Substitutions in a nanobody against a bacterial iron-sulfur cluster carrier protein

The site on this bacterial iron-sulfur cluster carrier protein posed a mixed chemical problem: a strand edge with exposed backbone ran beside a helix, and hydrophobic side chains lay among charged ones. A binder had to cover that surface while satisfying the polar groups it buried. All structures and changes in binding described here were computed, and none was checked by measurement.

Target sequence: MASDNEANLLPTPDQIESALEGVLDPELGVNIVALGLIYGIEVSPEGIVQLRMTMTTPACPLRTYLARQIAMQLSRIGGITGLRIEWVWDPPWTPEKMRPTARQQLGFPA

Starting nanobody: QVQLVESGGGLVQPGRSLRLSCAASGYVTEFLRMAWYRQAPGKQRELVASIDVARNTEYADSVKGRFTISRDNGKNTVYLQMNSLKPEDTAVYYCNVPGLDYWGQGTQVTVSS

Structure prediction before any mutation:
Amino acid sequence: MASDNEANLLPTPDQIESALEGVLDPELGVNIVALGLIYGIEVSPEGIVQLRMTMTTPACPLRTYLARQIAMQLSRIGGITGLRIEWVWDPPWTPEKMRPTARQQLGFPA
Amino acid sequence: QVQLVESGGGLVQPGRSLRLSCAASGYVTEFLRMAWYRQAPGKQRELVASIDVARNTEYADSVKGRFTISRDNGKNTVYLQMNSLKPEDTAVYYCNVPGLDYWGQGTQVTVSS
Repeated sequence: MASDNEANLLPTPDQIESALEGVLDPELGVNIVALGLIYGIEVSPEGIVQLRMTMTTPACPLRTYLARQIAMQLSRIGGITGLRIEWVWDPPWTPEKMRPTARQQLGFPA
Repeated sequence: QVQLVESGGGLVQPGRSLRLSCAASGYVTEFLRMAWYRQAPGKQRELVASIDVARNTEYADSVKGRFTISRDNGKNTVYLQMNSLKPEDTAVYYCNVPGLDYWGQGTQVTVSS
């Protein structure tokens, strides 16, 4: 058990990453963590989660949809007050960023 | 940082309605829960209603059945529809994100004959 102050109510980046595995890319049917879309996770002392993340294509129209799905998934974790997504395109996403199981599911070499 | 701007208050007679709006701006894509509070002179600020991203709501007992909170999905905007207003609803109304210490100026609601 951790201490009882407010800092102990904040999720860790690992807990946030695990929750994000519940968010699927709706075109590929693979979760956004396994696709390698998450470039960074930070949690502020106020409970605002900052995600640095990308898309498989820069013109993808699903940003608003994914932001909402991420927010709904994170709302199941105590201590989170808000979500800020920084969309990043550098480095560009490539299939090499996927976990091996996702590459196999989508027909890419391991 | 985060700015919260309340609007829609005014002076109305008992039994009338008002609709409050709150626009949140800042660096946040989505707040996970938004709420309305109120503070009457000489009293503590109290929760009136809250709503989360999944549209689960909570209401103070004193406003259940008369007030309805709603939010605009994908925006950081929250509303409070206040029907059947009573003099005891007189207060400054604030929107807030529970867990954050950001407060705007609020909007005055006065219910008086």

Numbering is sequential along each chain, not by an antibody scheme. Initially, the binder's CDR1 made backbone hydrogen bonds to the target's Thr81, Leu83 and Arg84, while CDR2 met the helix and CDR3 sat by the target's Glu46. Every substitution below was in the binder, and each round was compared with the working design, the best up to that point.

Round 1. L100Q was predicted to bind far worse. Leu100 in CDR3 had rested against the target's Glu46 and Thr81, and the glutamine variant could not be placed reliably. Despite those polar neighbours, leucine's nonpolar surface probably mattered, so it stayed.

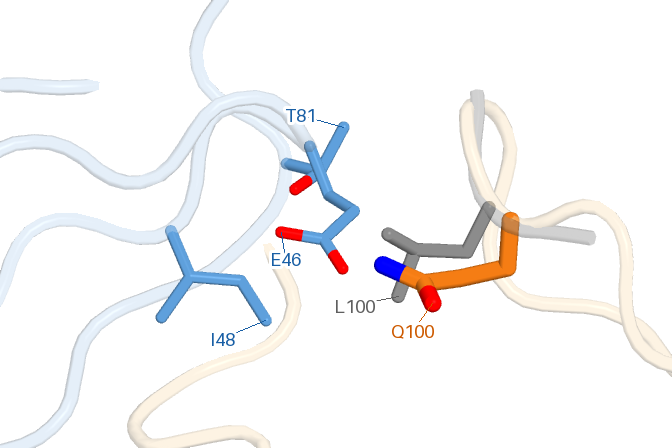
L100Q laid onto the earlier pose near Glu46, Ile48 and Thr81, with the old side chain gray, the new one orange and target residues blue. The close-ups each come from a single predicted structure, whose polar contacts are dashed; a bond that most other predictions lack is treated as absent in the text.

Round 2. L32Q was also a much poorer predicted binder and was dropped. Leu32 in CDR1 had nestled among the target's Ala71, Leu74, Ser75, Ile80 and Thr81. No dependable pose emerged with glutamine, plausibly because burying an amide in this largely hydrophobic pocket cost too much.

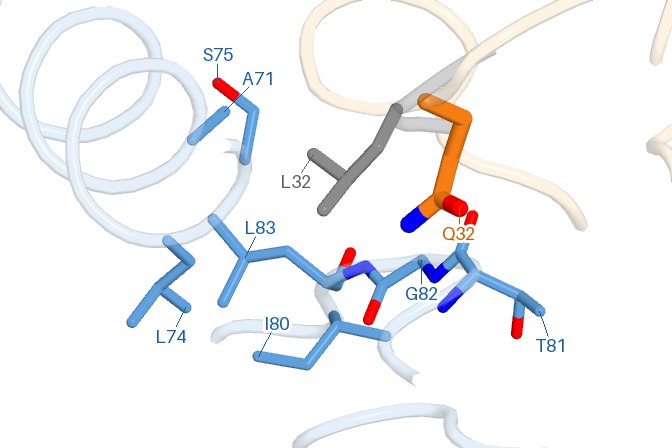
L32Q laid onto the earlier pose among the target's Ala71, Leu74, Ser75 and Ile80.

Round 3. V53K was predicted to be severely damaging. Val53 in CDR2 had covered Ala71 and Met72 on the target helix, whereas lysine left the binding mode unresolved. A long, charged side chain probably suited this greasy patch poorly, and valine was retained.

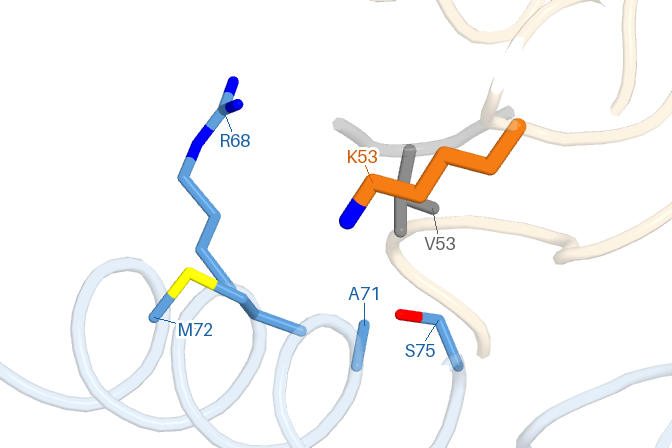
V53K beside the target's Arg68, Ala71, Met72 and Ser75.

Round 4. T29N/V53N was expected to reduce affinity sharply and was discarded. Asn29 in CDR1 preserved threonine's hydrogen bonds to the backbone of the target's Leu83 and Ile85. Asn53 traded valine's packing for a hydrogen bond to the Ala71 backbone, and the binder's Glu30 lost contact with Ala71. Lost nonpolar contact was a plausible cause, though neither substitution was tested alone.

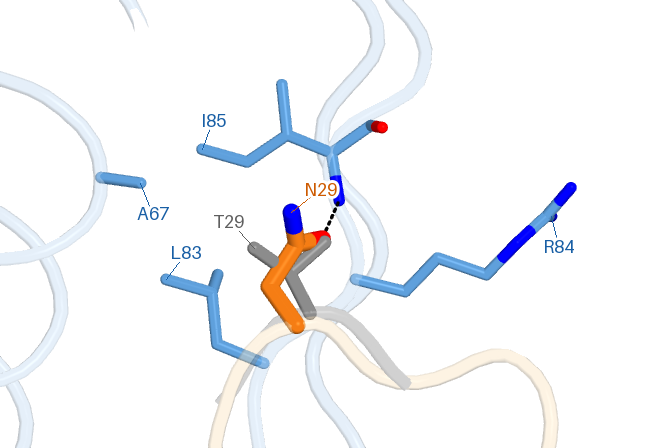
T29N near the target's Leu83, Arg84 and Ile85.

Round 5. V28F was predicted to diminish binding. Val28 in CDR1 had lain against the target's Gly82, but phenylalanine only grazed Leu83. The ring apparently could not settle where valine had, so valine remained.

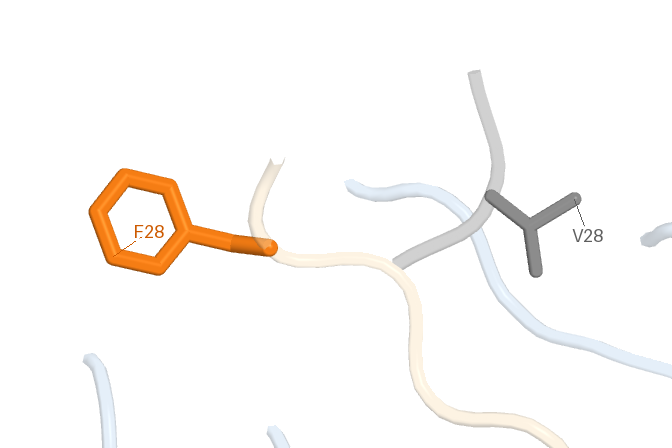
V28F with the old binder laid onto the new pose and no target residue close enough to draw.

Round 6. V28A/V97I gave a poorer predicted binder and was set aside. Ala28 gave up the Gly82 contact and merely brushed the target's Leu83 and Arg84, while Ile97 in CDR3 lost valine's faint touch on Thr81. Together with round 5, this suggested that valine's size suited position 28, although Ile97 may have contributed.

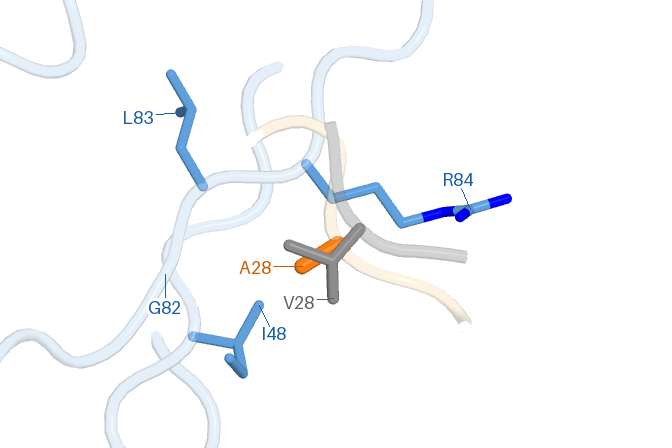
V28A near the target's Ile48, Gly82, Leu83 and Arg84.

Round 7. E30T was predicted to boost binding and entered the working design. Glu30 in CDR1 had leaned on the target's Ala71; threonine leaned on Leu83 instead and kept the backbone hydrogen bond to it. Removing a carboxylate from between nonpolar residues probably helped.

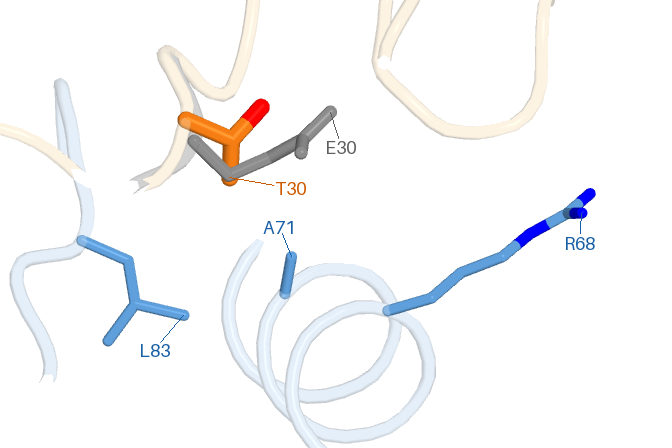
E30T among the target's Arg68, Ala71 and Leu83.

Round 8. L32I/A54R was expected to enhance affinity, and both were carried forward. Ile32 kept contact with the target's Ser75 and Ile80 and the backbone bond to Thr81, while exchanging packing against Leu74 and Gly82 for Ala71 and Thr81. In CDR2, Ala54 had scarcely reached Met72, and Arg54 now lay near the target's Arg76. That like-charge pairing offered no obvious benefit, and the credit could not be divided.

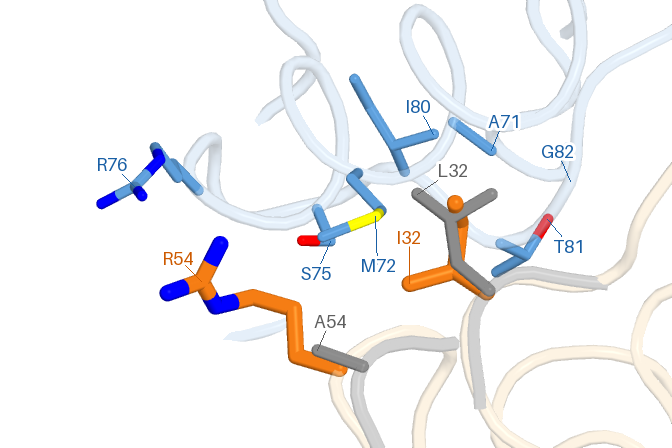
L32I/A54R by the target's Ala71, Met72, Ser75, Arg76 and Ile80.

Round 9. Y27N/F31N was predicted to bind much worse, leaving the working design unchanged. In CDR1, Tyr27 had lain against the target's Arg84, while Phe31 only skimmed Thr81 and Gly82. With both rings gone, no reliable complex was found. Either could have mattered, through direct packing or by supporting the loop.

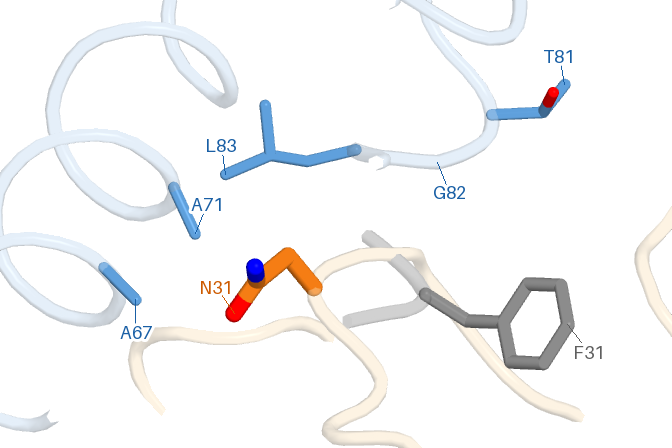
F31N laid onto the earlier pose near the target's Thr81, Gly82 and Leu83.

Round 10. T29D/T30I was a better predicted binder and became the working design. Asp29 retained the hydrogen bonds to the target's Leu83 and Ile85, and added packing and a salt bridge with Arg84. Ile30 reached Ala67 as well as Ala71, which Thr30 had been touching by then. Charge pairing and wider hydrophobic cover were both plausible contributors.

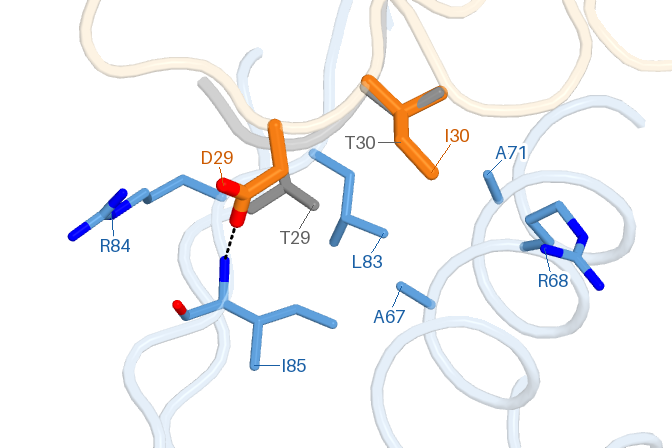
T29D/T30I by the target's Ala67, Ala71, Leu83, Arg84 and Ile85.

Round 11. P98N/G99F was predicted to be damaging and was not adopted. Both original CDR3 residues had lightly touched the target's Thr81. Asn98 now pressed against it and hydrogen-bonded to its backbone, but Phe99 found no lasting partner. The binder's Tyr27 also left Ile48, and Leu100 left Glu46. Replacing proline and glycine may have reshaped the loop at a cost exceeding the new bond's value.

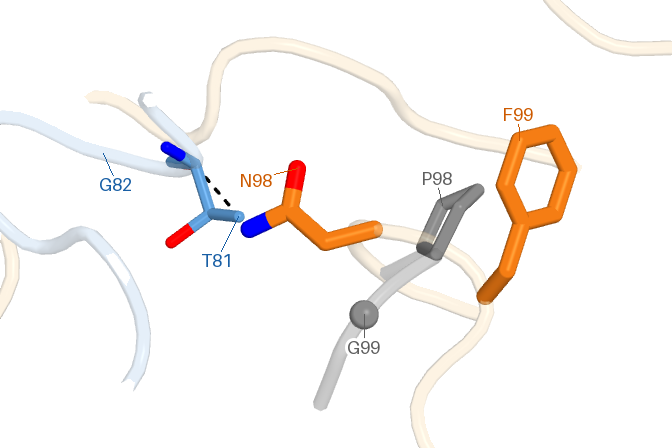
P98N/G99F beside the target's Thr81 and Gly82.

Round 12. I30Y/P98T was predicted to be tolerated, with no clear gain, so the working design stood. Tyr30 added the target's Arg68 to isoleucine's contacts, and Thr98 stayed as marginal to Thr81 as proline had been. The binder's Tyr102 gained packing and a hydrogen bond with Glu46, but Tyr27 lost its Ile48 contact and backbone bond to Arg84, and Ile32 left Ala71. These changes seemed to cancel.

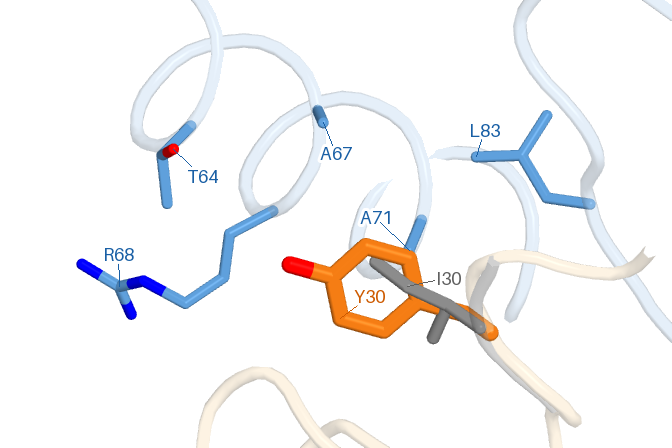
I30Y near the target's Ala67, Arg68, Ala71 and Leu83.

Round 13. L100Y was expected to reduce affinity. Tyrosine lay against the target's Ile48 instead of Glu46 and Thr81. With glutamine also disfavoured, this spot appeared to prefer a medium aliphatic side chain, and leucine was kept.

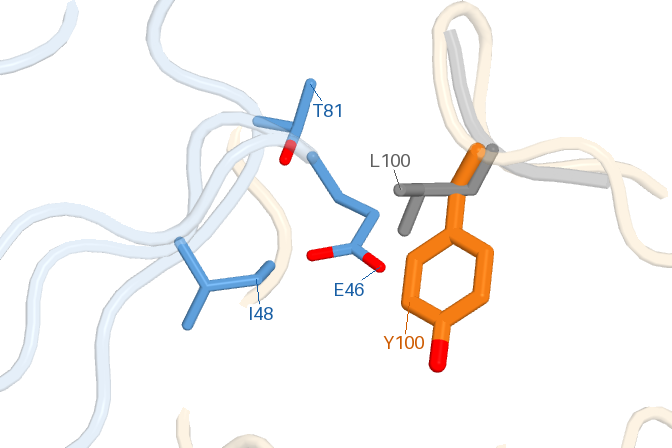
L100Y near the target's Glu46, Ile48 and Thr81.

Round 14. F31W left predicted binding about the same and was not taken up. Where phenylalanine had just skimmed the target's Thr81 and Gly82, tryptophan packed against both and reached Ile48. The contacts did not explain why this brought no benefit.

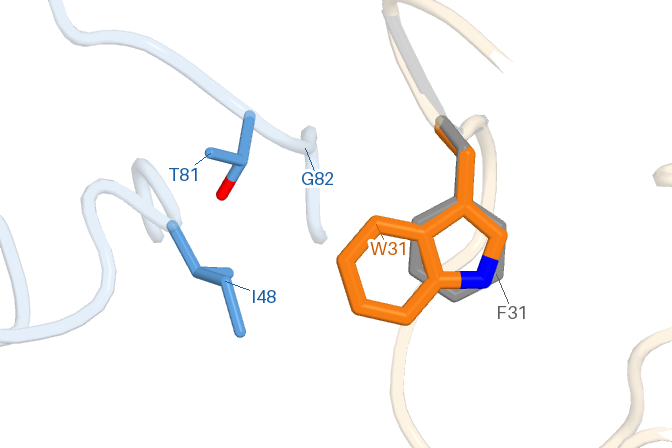
F31W by the target's Ile48, Thr81 and Gly82.

Round 15. I30T/V97T was predicted to bind worse and was dropped. Thr30 kept the target's Ala71 but lost Ala67, and Thr97 no longer touched Thr81. The binder's Tyr27 swapped Ile48 packing for a hydrogen bond to Gln50, while Leu100 picked up Ile48. The result fitted a preference for isoleucine at 30, without isolating it.

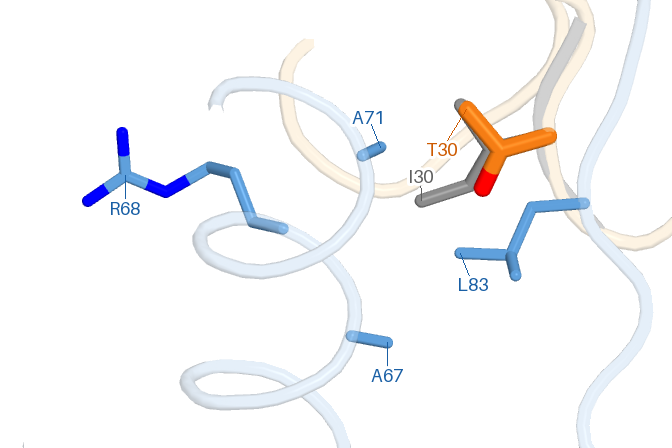
I30T near the target's Ala67, Arg68, Ala71 and Leu83.

Round 16. D29P/R54E was a far poorer predicted binder, and neither substitution was retained. Glu54 replaced the like-charge pairing with a salt bridge to the target's Arg76 and still touched Met72, as Arg54 had by this stage. Pro29, which has no backbone NH, lay against Ile48 and Gly82 to Arg84 but lost both hydrogen bonds and the Arg84 salt bridge. The binder's Tyr27 and Val28 shed packing too, though Ile30 gained Leu83. Disrupted strand pairing probably outweighed any gain.

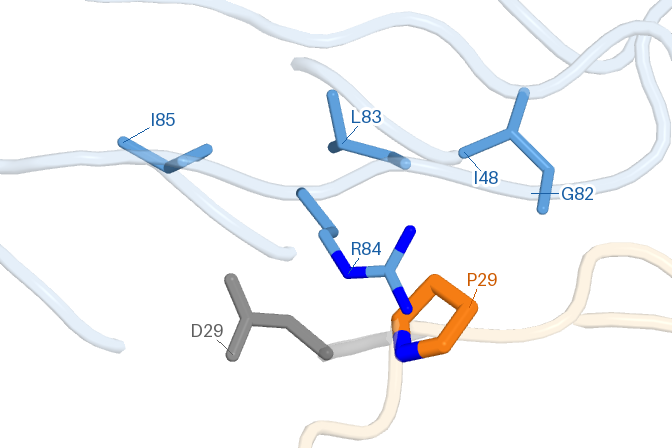
D29P near the target's Ile48, Leu83, Arg84 and Ile85.

Round 17. I30F/I32L was predicted to diminish binding, so both isoleucines stayed. Phe30 added the target's Arg68 and Leu32 added Leu74, but the binder's Val28 left Gly82, and Asp29 lost its packing and salt bridge with Arg84. The new side chains may have shifted CDR1 along the strand.

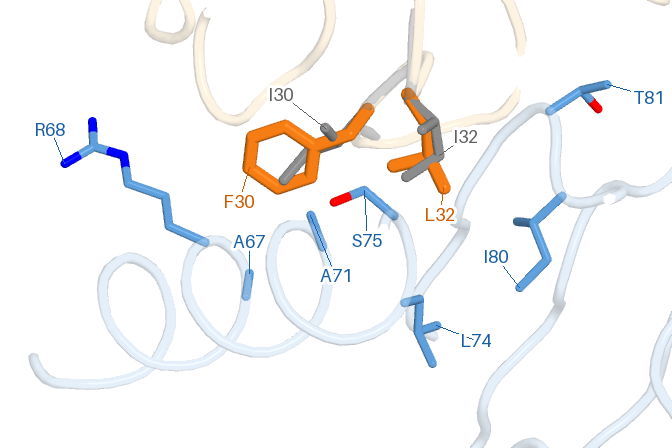
I30F/I32L by the target's Ala67, Arg68, Ala71, Leu74 and Ile80.

Round 18. F31D/R54K was predicted to be strongly damaging and was discarded. Phe31 had been marginal to the target's Thr81 and Gly82, and Arg54 had lain against Met72 and Arg76; the variant had no trustworthy pose. Because lysine preserved the charge, the lost ring was the likelier cause, consistent with round 9 but unproven.

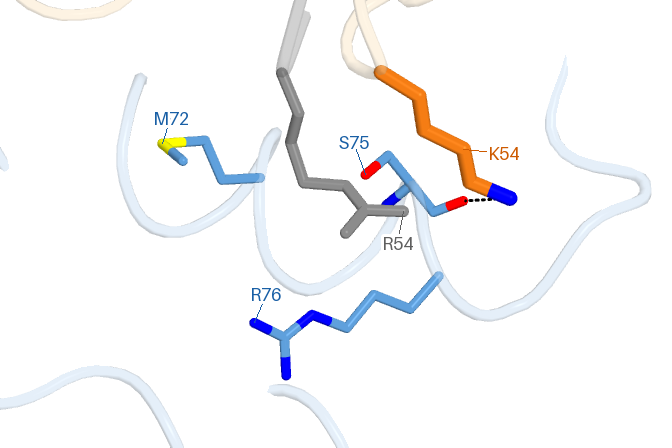
R54K near the target's Met72, Ser75 and Arg76.

The best design came from round 10 and carried T29D/E30I/L32I/A54R. It had a confidently modelled interface and was predicted to bind far better than the start.

Final nanobody: QVQLVESGGGLVQPGRSLRLSCAASGYVDIFIRMAWYRQAPGKQRELVASIDVRRNTEYADSVKGRFTISRDNGKNTVYLQMNSLKPEDTAVYYCNVPGLDYWGQGTQVTVSS

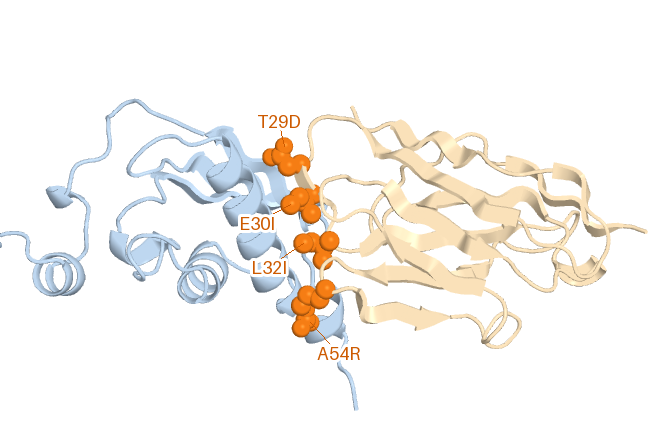
The final complex, with the target pale blue, the binder pale orange and side chains that differ from the start as orange spheres.

For this target, the predictions favoured a CDR1 that kept its hydrogen bonds to the backbone at Thr81, Leu83 and Ile85, with binder Asp29 paired to the target's Arg84. Around that, they favoured aliphatic binder residues: Val28 against Ile48 and Gly82, Ile30 over Ala67 and Ala71, Ile32 between the helix and Ile80, Val53 on Ala71 and Met72, and Leu100 by Glu46 and Thr81. Aromatics at binder positions 27 and 31 appeared worth keeping, while the value of Arg54 remained uncertain.

The predictions argued against polar replacements at 32, 53 and 100, rings at 28 and 100, and probably proline at 29. They gave little reason to pursue extra contacts that came at the expense of CDR1's hold on the strand.